Student: The target is ferrous iron transport protein A from Sutterellaceae, or possibly one domain of it. Our antibody Fv faces a helical stretch, nearby loops and part of a strand.

Target sequence: MLLKNMHPGEKGQIVSFKRGLPEYRKRLLALGALPGTDFEVTRVAPLGDPVEIKLRGSYISVRKGEIEILDVKPI

Starting Fv: VH: QITLKESGPTLVKPTQTLTLTCTFSGFSLSTSGVQISWIRQPPGKALEWLASISYSDTKSYNPSLKSRLTVTKDTSKNQVVLTMTNMDPVDTATYYCARETEDGLDYWGQGTLVTVSS VL: DIQMTQSPSSLSTSVGDRVTITCRASQDIFKFLAWYQQKPGKAPKLLIYDADKLQSGVASRFSGSGSGTDFTFTISSLQPEDVATYFCQQDASYTLTFGQGTKLEIK

This is the structural model for those sequences.
């Protein structure tokens, strides 16, 4: 499922990266958004972009094409 | 049909600046969302990545060479330009430009041999 | 940088044999690894991407496997036209790095 369909306070796990531009995937990897990593949605902007998540003790902002390639599941 | 071609000098003297142009067709950086990467290969040796530039103008450089490299693009001309300063005989190599997508470096130019010699 | 260590550095074998080449990454690159074939005097040709996905137009005797740090490239039955140098390359970071290559020859 897509990250933008989750609500603040919900917890999830990163499953995989869908196909998209290499720069989006590479940014997510650099921020520690790795497959198998647990996270919590902390904020969703009114248009669904950006989405703020808490991951590995840090708050990160997931934007635009990164949201579209990030495959997640609720936990 | 997707093609890329490297152009520039084939002989450069030590300390000079090398400027190479990658001209490509069959795709556009502005419409296809791909990257152009520069890779070199010294004769009989491994491939070494130099620099990449994306459709969004994100640039990356090989850390060991970063101070010597500049990559720019001209999207209207379908061109990417690599500049490498302070050339040395050890920089003698075949220089390639290639298209990078999620599928890797899927199309390569034929390469151009640049010899650095006094 | 993510270092890619390829093994063996050269290999000589017979037509019809199974060929196996390995590639190890210095850190987790998940499945973001590609394999290239380079014939003498030619640019590399992409064969495998995302560790195990065959590029369009590439013969089915080529395959790849692995994830994380350990990856394998296989030619199921070596053909005469497969004489080349093979490279792995990681695509997990902005800094692209290649293995040093495996030169494949026929006995």
């Amino acid at each position: 499922m897509l990250l933008k369909n989750m609500h603040p306070g919900e917890k999830g796990q990163i499953v995989s990266f869908k196909r998209g531009l290499p720069e989006y995937r590479k940014r997510l990897l650099a921020l520690g958004a790795l497959p198998g990593t647990d996270f919590e949605v902390t904020r969703v902007a009114p248009l669904g972009d950006p989405v703020e998540i808490k991951l590995r003790g840090s708050y990160i902002s997931v934007r635009k094409g990164e949201i579209e390639i990030l495959d997640v599941k609720p936990i | 049909q997707i093609t890329l071609k490297e152009s520039g000098p084939t002989l450069v003297k030590p300390t000079q600046t090398l400027t190479l142009t990658c001209t490509f067709s069959g795709f556009s950086l502005s419409t296809s969302g791909v990257q152009i990467s520069w890779i070199r290969q010294p004769p009989g040796k491994a491939l070494e990545w130099l620099a990449s530039i994306s459709y969004s103008d994100t640039k990356s450089y090989n850390p060991s060479l970063k101070s010597r490299l500049t990559v720019t693009k001209d999207t209207s001309k379908n061109q990417v330009v690599l500049t490498m300063t302070n050339m040395d005989p050890v920089d003698t190599a075949t220089y390639y430009c290639a298209r990078e997508t999620e599928d890797g470096l899927d199309y390569w130019g034929q390469g151009t041999l640049v010899t650095v010699s006094s | 940088d993510i270092q890619m260590t390829q093994s063996p550095s050269s290999l000589s074998t017979s037509v019809g044999d199974r060929v196996t080449i390995t590639c190890r990454a210095s850190q987790d690159i998940f499945k973001f690894l590609a394999w290239y074939q380079q014939k003498p005097g030619k640019a590399p040709k992409l064969l495998i991407y995302d560790a195990d996905k065959l590029q369009s137009g590439v013969a089915s005797r080529f395959s790849g496997s692995g994830s994380g740090t350990d990856f394998t490239f296989t030619i199921s039955s070596l053909q005469p036209e497969d004489v080349a140098t093979y490279f792995c390359q990681q695509d997990a970071s902005y800094t692209l790095t290649f293995g040093q290559g495996t030169k494949l020859e026929i006995k």

Where do they meet?

Tutor: The site includes basic R19, R25 and K26, acidic E23, and nonpolar F17, L21, P22, L29, L34 and P35. Every structure here is a prediction, and every verdict on binding is computed from it rather than measured. Binder residues carry HC or LC for heavy or light chain, and unmarked residues are the target's. Numbering is sequential along each chain.

Student: What does HC E102->D do in the first round?

Tutor: The modelled interaction gets stronger, and this becomes the template, the best design so far, on which new edits are made. In CDR-H3, glutamate lies against G20 and P22 and forms a salt bridge with R25. Aspartate keeps that bridge, adds another with R19, and makes backbone hydrogen bonds involving R19 and G20. Being one carbon shorter seems to place the charge where both arginines can use it.

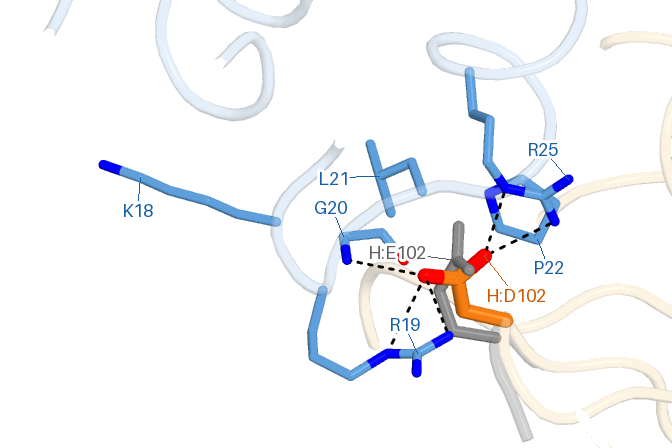
HC E102->D, with the old side chain gray, the new one orange, and target residues including R19, G20 and R25 blue. In every panel, a dashed line is a polar contact in that particular model; the discussion ignores those that don't recur across predictions.

Student: What about LC A92->D in CDR-L3?

Tutor: By the model, it is much less likely to bind. Alanine only grazes R25, K26 and L29, and with aspartate no reliable bound arrangement emerges. There may be too little room for a charged group, even beside basic residues, but no contacts are available to confirm that.

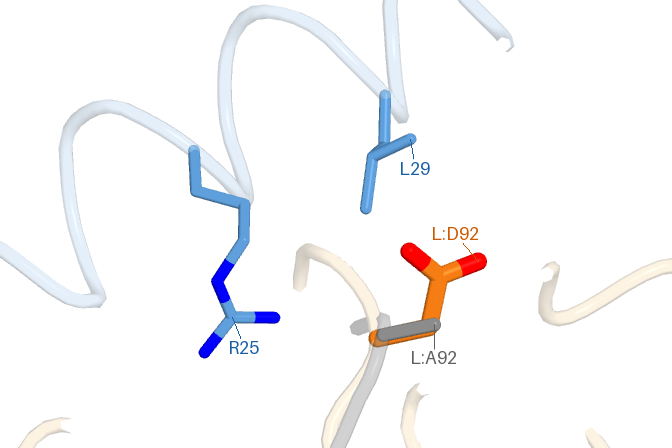
LC A92->D near R25 and L29, with the variant laid onto the earlier design's pose.

Student: And HC D102->Y?

Tutor: Predicted binding weakens, so aspartate stays. Tyrosine rests against R19 and R25 but gives up both salt bridges and the backbone hydrogen bonds. A neutral ring apparently cannot replace that polar network.

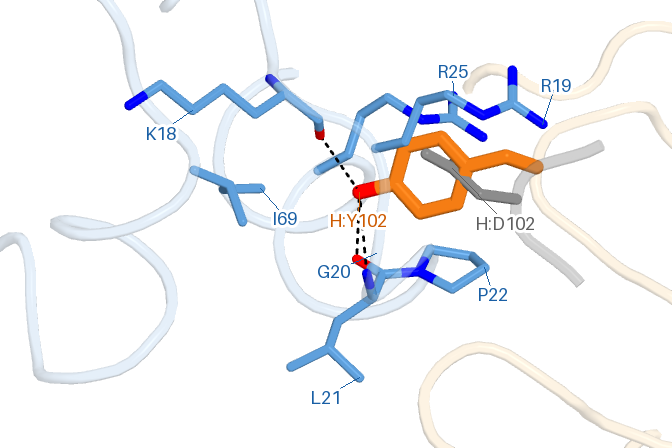
HC D102->Y beside R19, G20 and R25.

Student: How do HC S54->G, HC D103->A and LC A92->V fare together?

Tutor: They weaken the modelled interaction and are dropped. Glycine in CDR-H2 loses serine's hydrogen bond to E23, and alanine in CDR-H3 loses the salt bridge to R19. Valine, like the alanine it replaces, hardly reaches the target. HC D102 also loses its bridge to R25. The missing polar contacts are a plausible cause, but no single edit can be blamed.

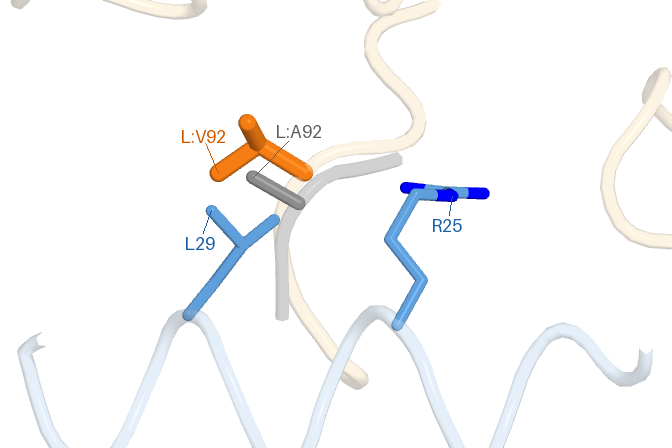
LC A92->V beside R25 and L29.

Student: What happens with LC Y94->T?

Tutor: The design is more likely to bind, by the model, and becomes the template. This CDR-L3 tyrosine touches E23, K26 and R27 and hydrogen-bonds to the E23 backbone, whereas threonine touches only K26. HC D102 gains contact with P22, while LC S93 loses a backbone hydrogen bond to K26. These contacts do not readily explain the gain, though a smaller side chain might let the loops settle better.

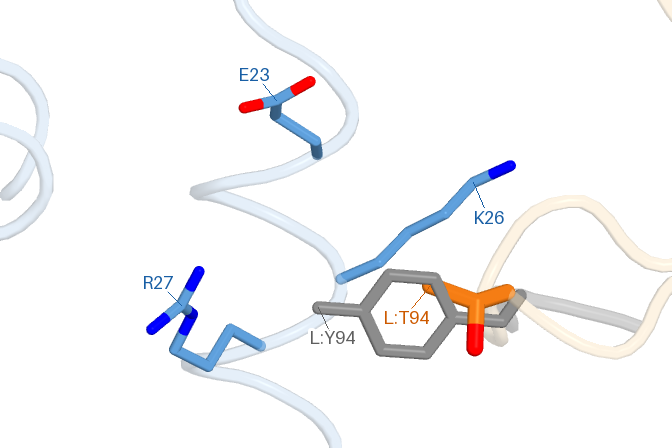
LC Y94->T with E23, K26 and R27.

Student: Suppose we combine HC G33->L, HC D102->W and LC F32->Y?

Tutor: The computed interaction is weaker, and the template stands. Leucine in CDR-H1 meets G20 and L21, and tryptophan spreads across F17 through P22, R25 and I69. However, the aspartate's bridge to R25 disappears, as does one from LC D50 to R19, and tyrosine in CDR-L1 lacks phenylalanine's contact with F17. For the group as a whole, added bulk seems a poor trade for paired charges.

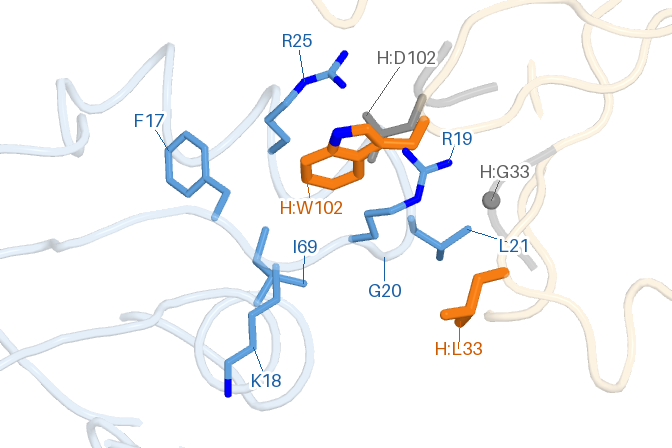
HC D102->W and HC G33->L near F17, R19, G20, L21 and R25.

Student: What does HC Q35->E change?

Tutor: Predicted binding is essentially unchanged, so the edit is not kept. This CDR-H1 glutamine has no consistent partner on the target. Glutamate brings a negative charge near E23, but any repulsion appears to cost little.

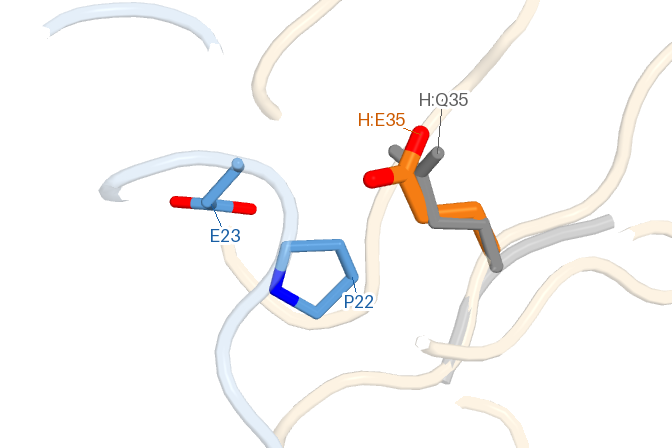
HC Q35->E near P22 and E23.

Student: And HC D102->W by itself?

Tutor: It makes binding less likely in the model. Tryptophan again covers F17 through P22 and R25, but sacrifices aspartate's hydrogen bonds and its bridge to R25. HC S54 also lets go of E23, and LC D50 of R19. With the edit isolated, we can infer that this position benefits more from polar fit than from broad coverage.

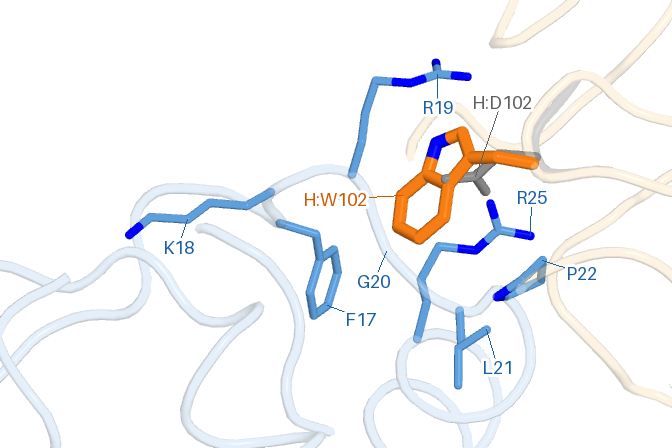
HC D102->W with F17, R19, P22 and R25.

Student: How does LC D50->P in CDR-L2 turn out?

Tutor: The modelled interaction gets much weaker. Aspartate pairs with R19, while proline makes no lasting contact. HC D102 also stops leaning on R19, and a new hydrogen bond from LC Y49 to R25 does not compensate. Losing the charge probably matters, and proline may also distort the loop.

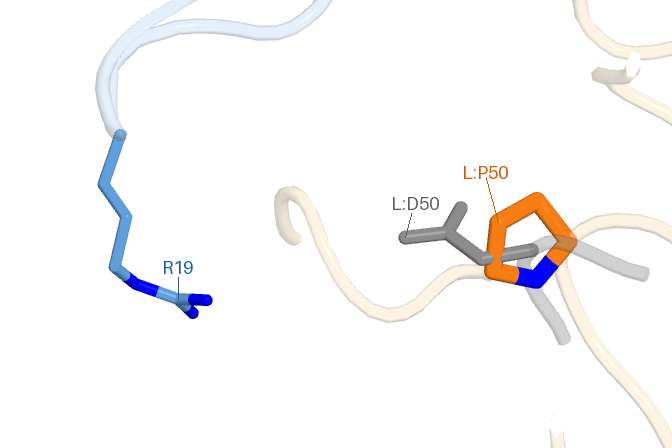
LC D50->P beside R19.

Student: What about a round with HC D103->E, LC F30->R and LC D91->E?

Tutor: Binding becomes far less likely by the model, which cannot place this variant with confidence. In the template, HC D103 pairs with R19, LC F30 touches P35, and LC D91 bridges R25 and K26. Longer acids could misalign those pairs, and arginine adds positive charge facing a basic site, but their effects cannot be separated.

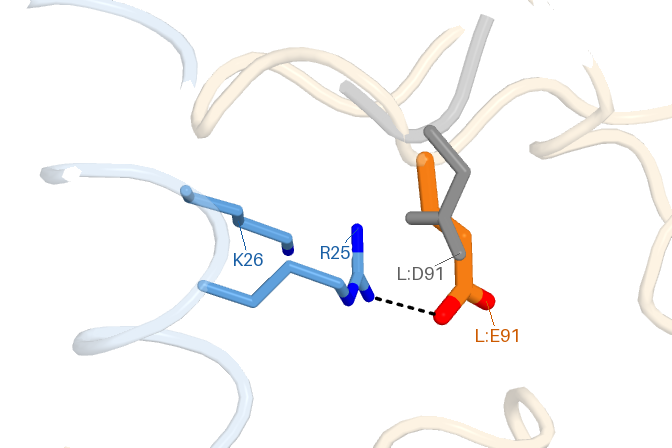
LC D91->E with R25 and K26.

Student: And HC G33->N, HC T58->S and LC T94->D?

Tutor: Together they give a weaker predicted interaction, so none is kept. Asparagine reaches G20 and serine gains a hydrogen bond to E23, but aspartate only brushes K26, where threonine makes firmer contact. HC D102 loses its hydrogen bonds with R19 and G20 and its contact with P22. That disturbance may outweigh the new contacts.

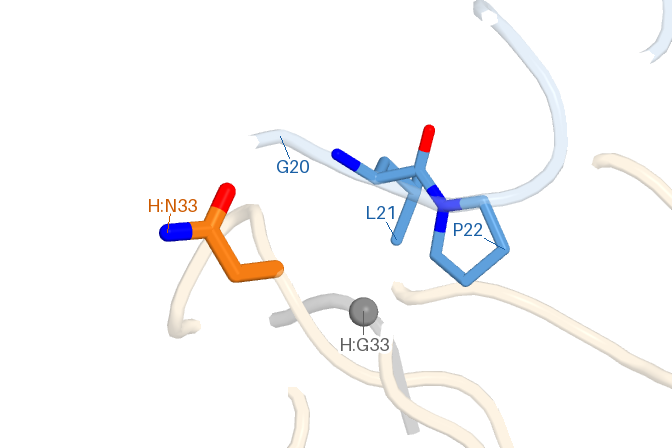
HC G33->N near G20, L21 and P22.

Student: What follows from LC F32->R?

Tutor: The interaction weakens sharply in the model. Phenylalanine sits against F17, R25 and L29. Arginine retains only R25, putting two positive charges side by side. Lost nonpolar packing and repulsion probably both contribute.

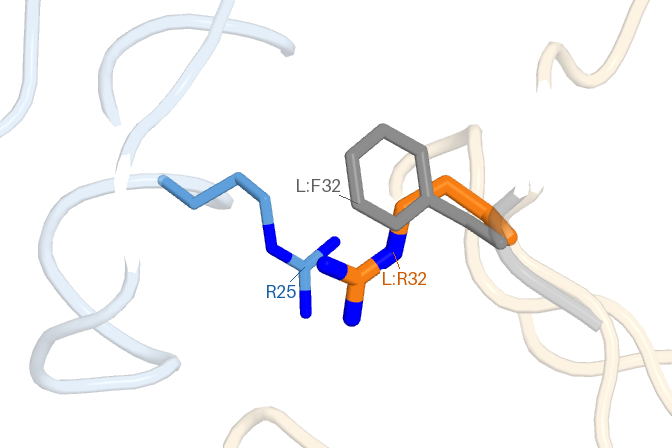
LC F32->R beside R25, with the old binder laid onto the new pose.

Student: How about HC Q35->E, HC D103->E and LC F30->Y?

Tutor: The modelled interaction strengthens, and all three enter the template. HC E35 just skims P22, HC E103 gives up the aspartate's bridge to R19, and LC Y30 keeps a ring against P35. Meanwhile, R19 gains a bridge with HC D102 and contact with LC F32. The benefit may come from this rearrangement around R19. HC Q35->E alone makes no clear difference, and neither other edit is isolated, so the credit belongs to the set.

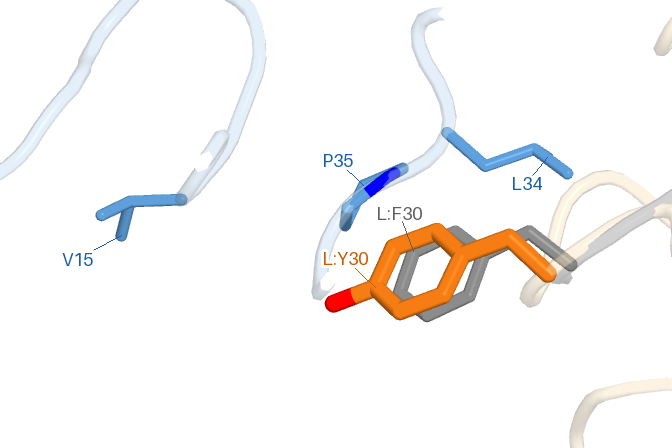
LC F30->Y with V15, L34 and P35.

Student: What does LC D91->Y do?

Tutor: It leaves the design much less likely to bind, by the model. Tyrosine preserves the backbone hydrogen bond with R25 but loses the bridges to R25 and K26, and HC D102 loses its own R25 bridge. New pairings of HC E35 with K26 and HC E103 with R19 do not make up for this, suggesting that a salt bridge's location matters.

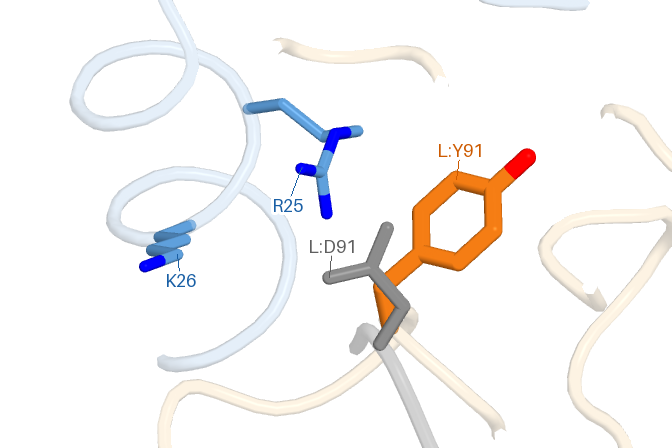
LC D91->Y beside R25 and K26.

Student: And HC D102->I?

Tutor: The predicted chance of binding drops steeply, and no dependable complex emerges. In the template, aspartate bridges R19 and R25 and hydrogen-bonds to the G20 and L21 backbone. Isoleucine's branched hydrocarbon side chain can do neither, which probably explains the drop.

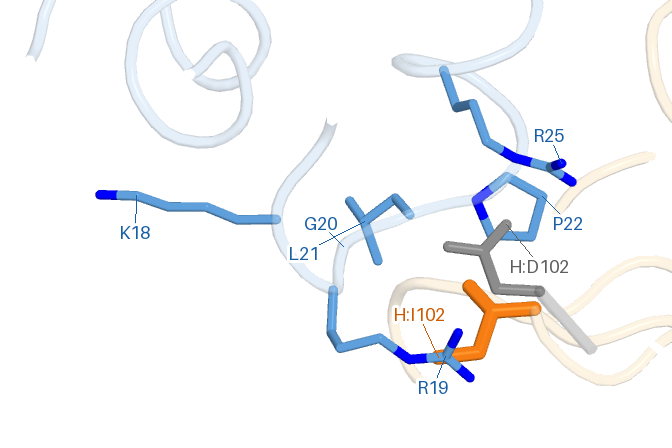
HC D102->I near R19, G20, L21 and R25.

Student: What happens with LC F32->L?

Tutor: This variant is far less likely to bind in the model, and its placement is uncertain. Phenylalanine now contacts F17, R19, R25 and L29. Leucine is also nonpolar, but lacks the broad, flat face that seems to suit this patch.

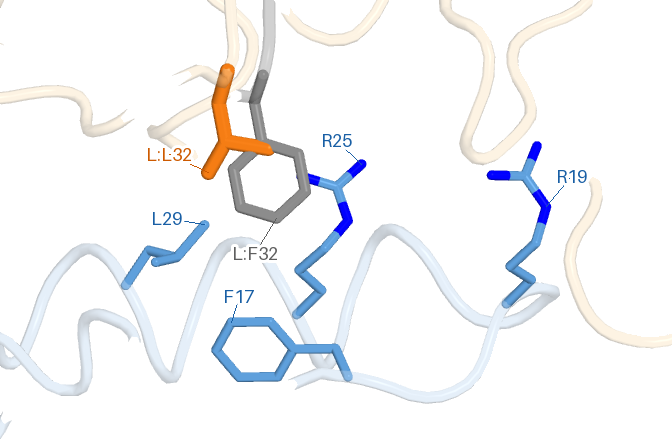
LC F32->L with F17, R19, R25 and L29.

Student: How do HC G33->N, HC E100->D and LC Y30->D fare?

Tutor: The computed interaction is much weaker, so the template holds. Locally, little seems lost: asparagine meets G20, HC D100 still pairs with K26, and LC D30 still touches P35. Elsewhere, HC D102 loses its R25 bridge and G20 packing, and LC D28 leaves L34. Those indirect losses may be responsible, but cannot be traced to one edit.

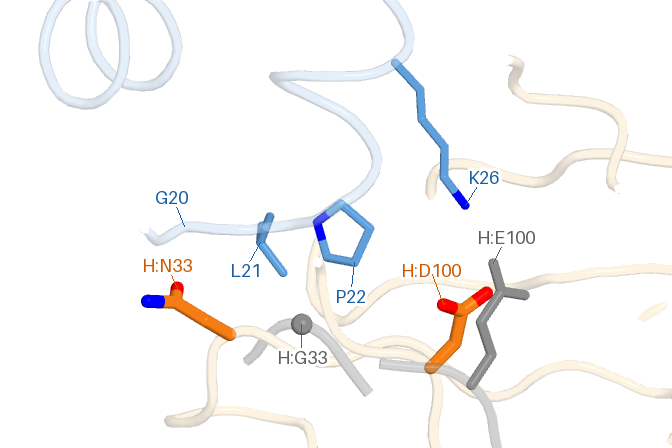
HC G33->N and HC E100->D with G20, L21, P22 and K26.

Student: What about LC F32->M?

Tutor: It greatly weakens the modelled interaction. Methionine keeps R25 and L29 but misses F17 and R19, and LC T94 slips away from K26. A flexible chain apparently cannot span the patch as phenylalanine does.

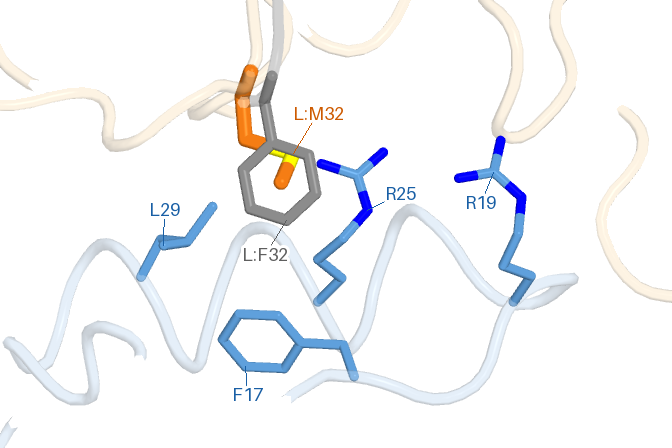
LC F32->M with F17, R19, R25 and L29.

Student: Which design comes out best overall?

Tutor: The template carrying HC Q35->E, HC E102->D, HC D103->E, LC F30->Y and LC Y94->T. By the model, it is far more likely to bind than the starting Fv, and its interface is predicted with confidence.

Final Fv: VH: QITLKESGPTLVKPTQTLTLTCTFSGFSLSTSGVEISWIRQPPGKALEWLASISYSDTKSYNPSLKSRLTVTKDTSKNQVVLTMTNMDPVDTATYYCARETDEGLDYWGQGTLVTVSS VL: DIQMTQSPSSLSTSVGDRVTITCRASQDIYKFLAWYQQKPGKAPKLLIYDADKLQSGVASRFSGSGSGTDFTFTISSLQPEDVATYFCQQDASTTLTFGQGTKLEIK

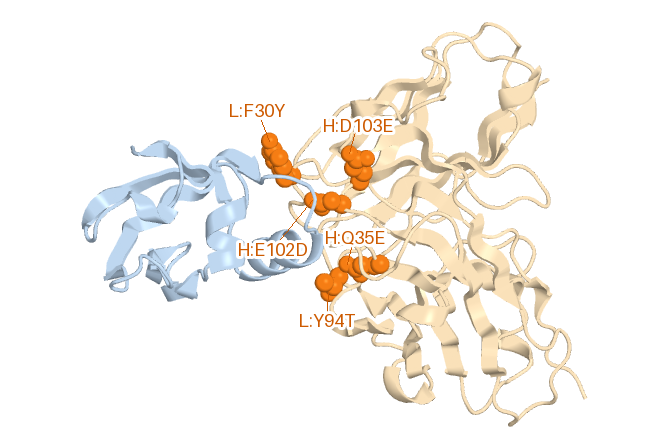
The whole final complex, with the target pale blue, the binder pale orange, and side chains that differ from the start as orange spheres.

Student: So what does this target want from a binder?

Tutor: The predictions favor well-placed acids around its basic residues: HC D102 between R19 and R25, LC D91 at R25 and K26, LC D50 at R19, and HC E100 at K26. At HC position 102, aspartate does better than glutamate, tyrosine, tryptophan or isoleucine.

They also favor LC F32 against F17, L29 and the two arginines, where leucine, methionine and arginine all fare much worse. Threonine is preferred to tyrosine at LC position 94. Around this core, HC S54, HC S56 and HC T58 offer hydroxyls to E23, and LC Y30 rests on P35, though their separate contributions are untested.

The predictions argue against trading the central salt bridges for bulk, placing positive charge beside R25, putting proline at LC position 50, or adding aspartate at LC position 92 simply because basic residues are near.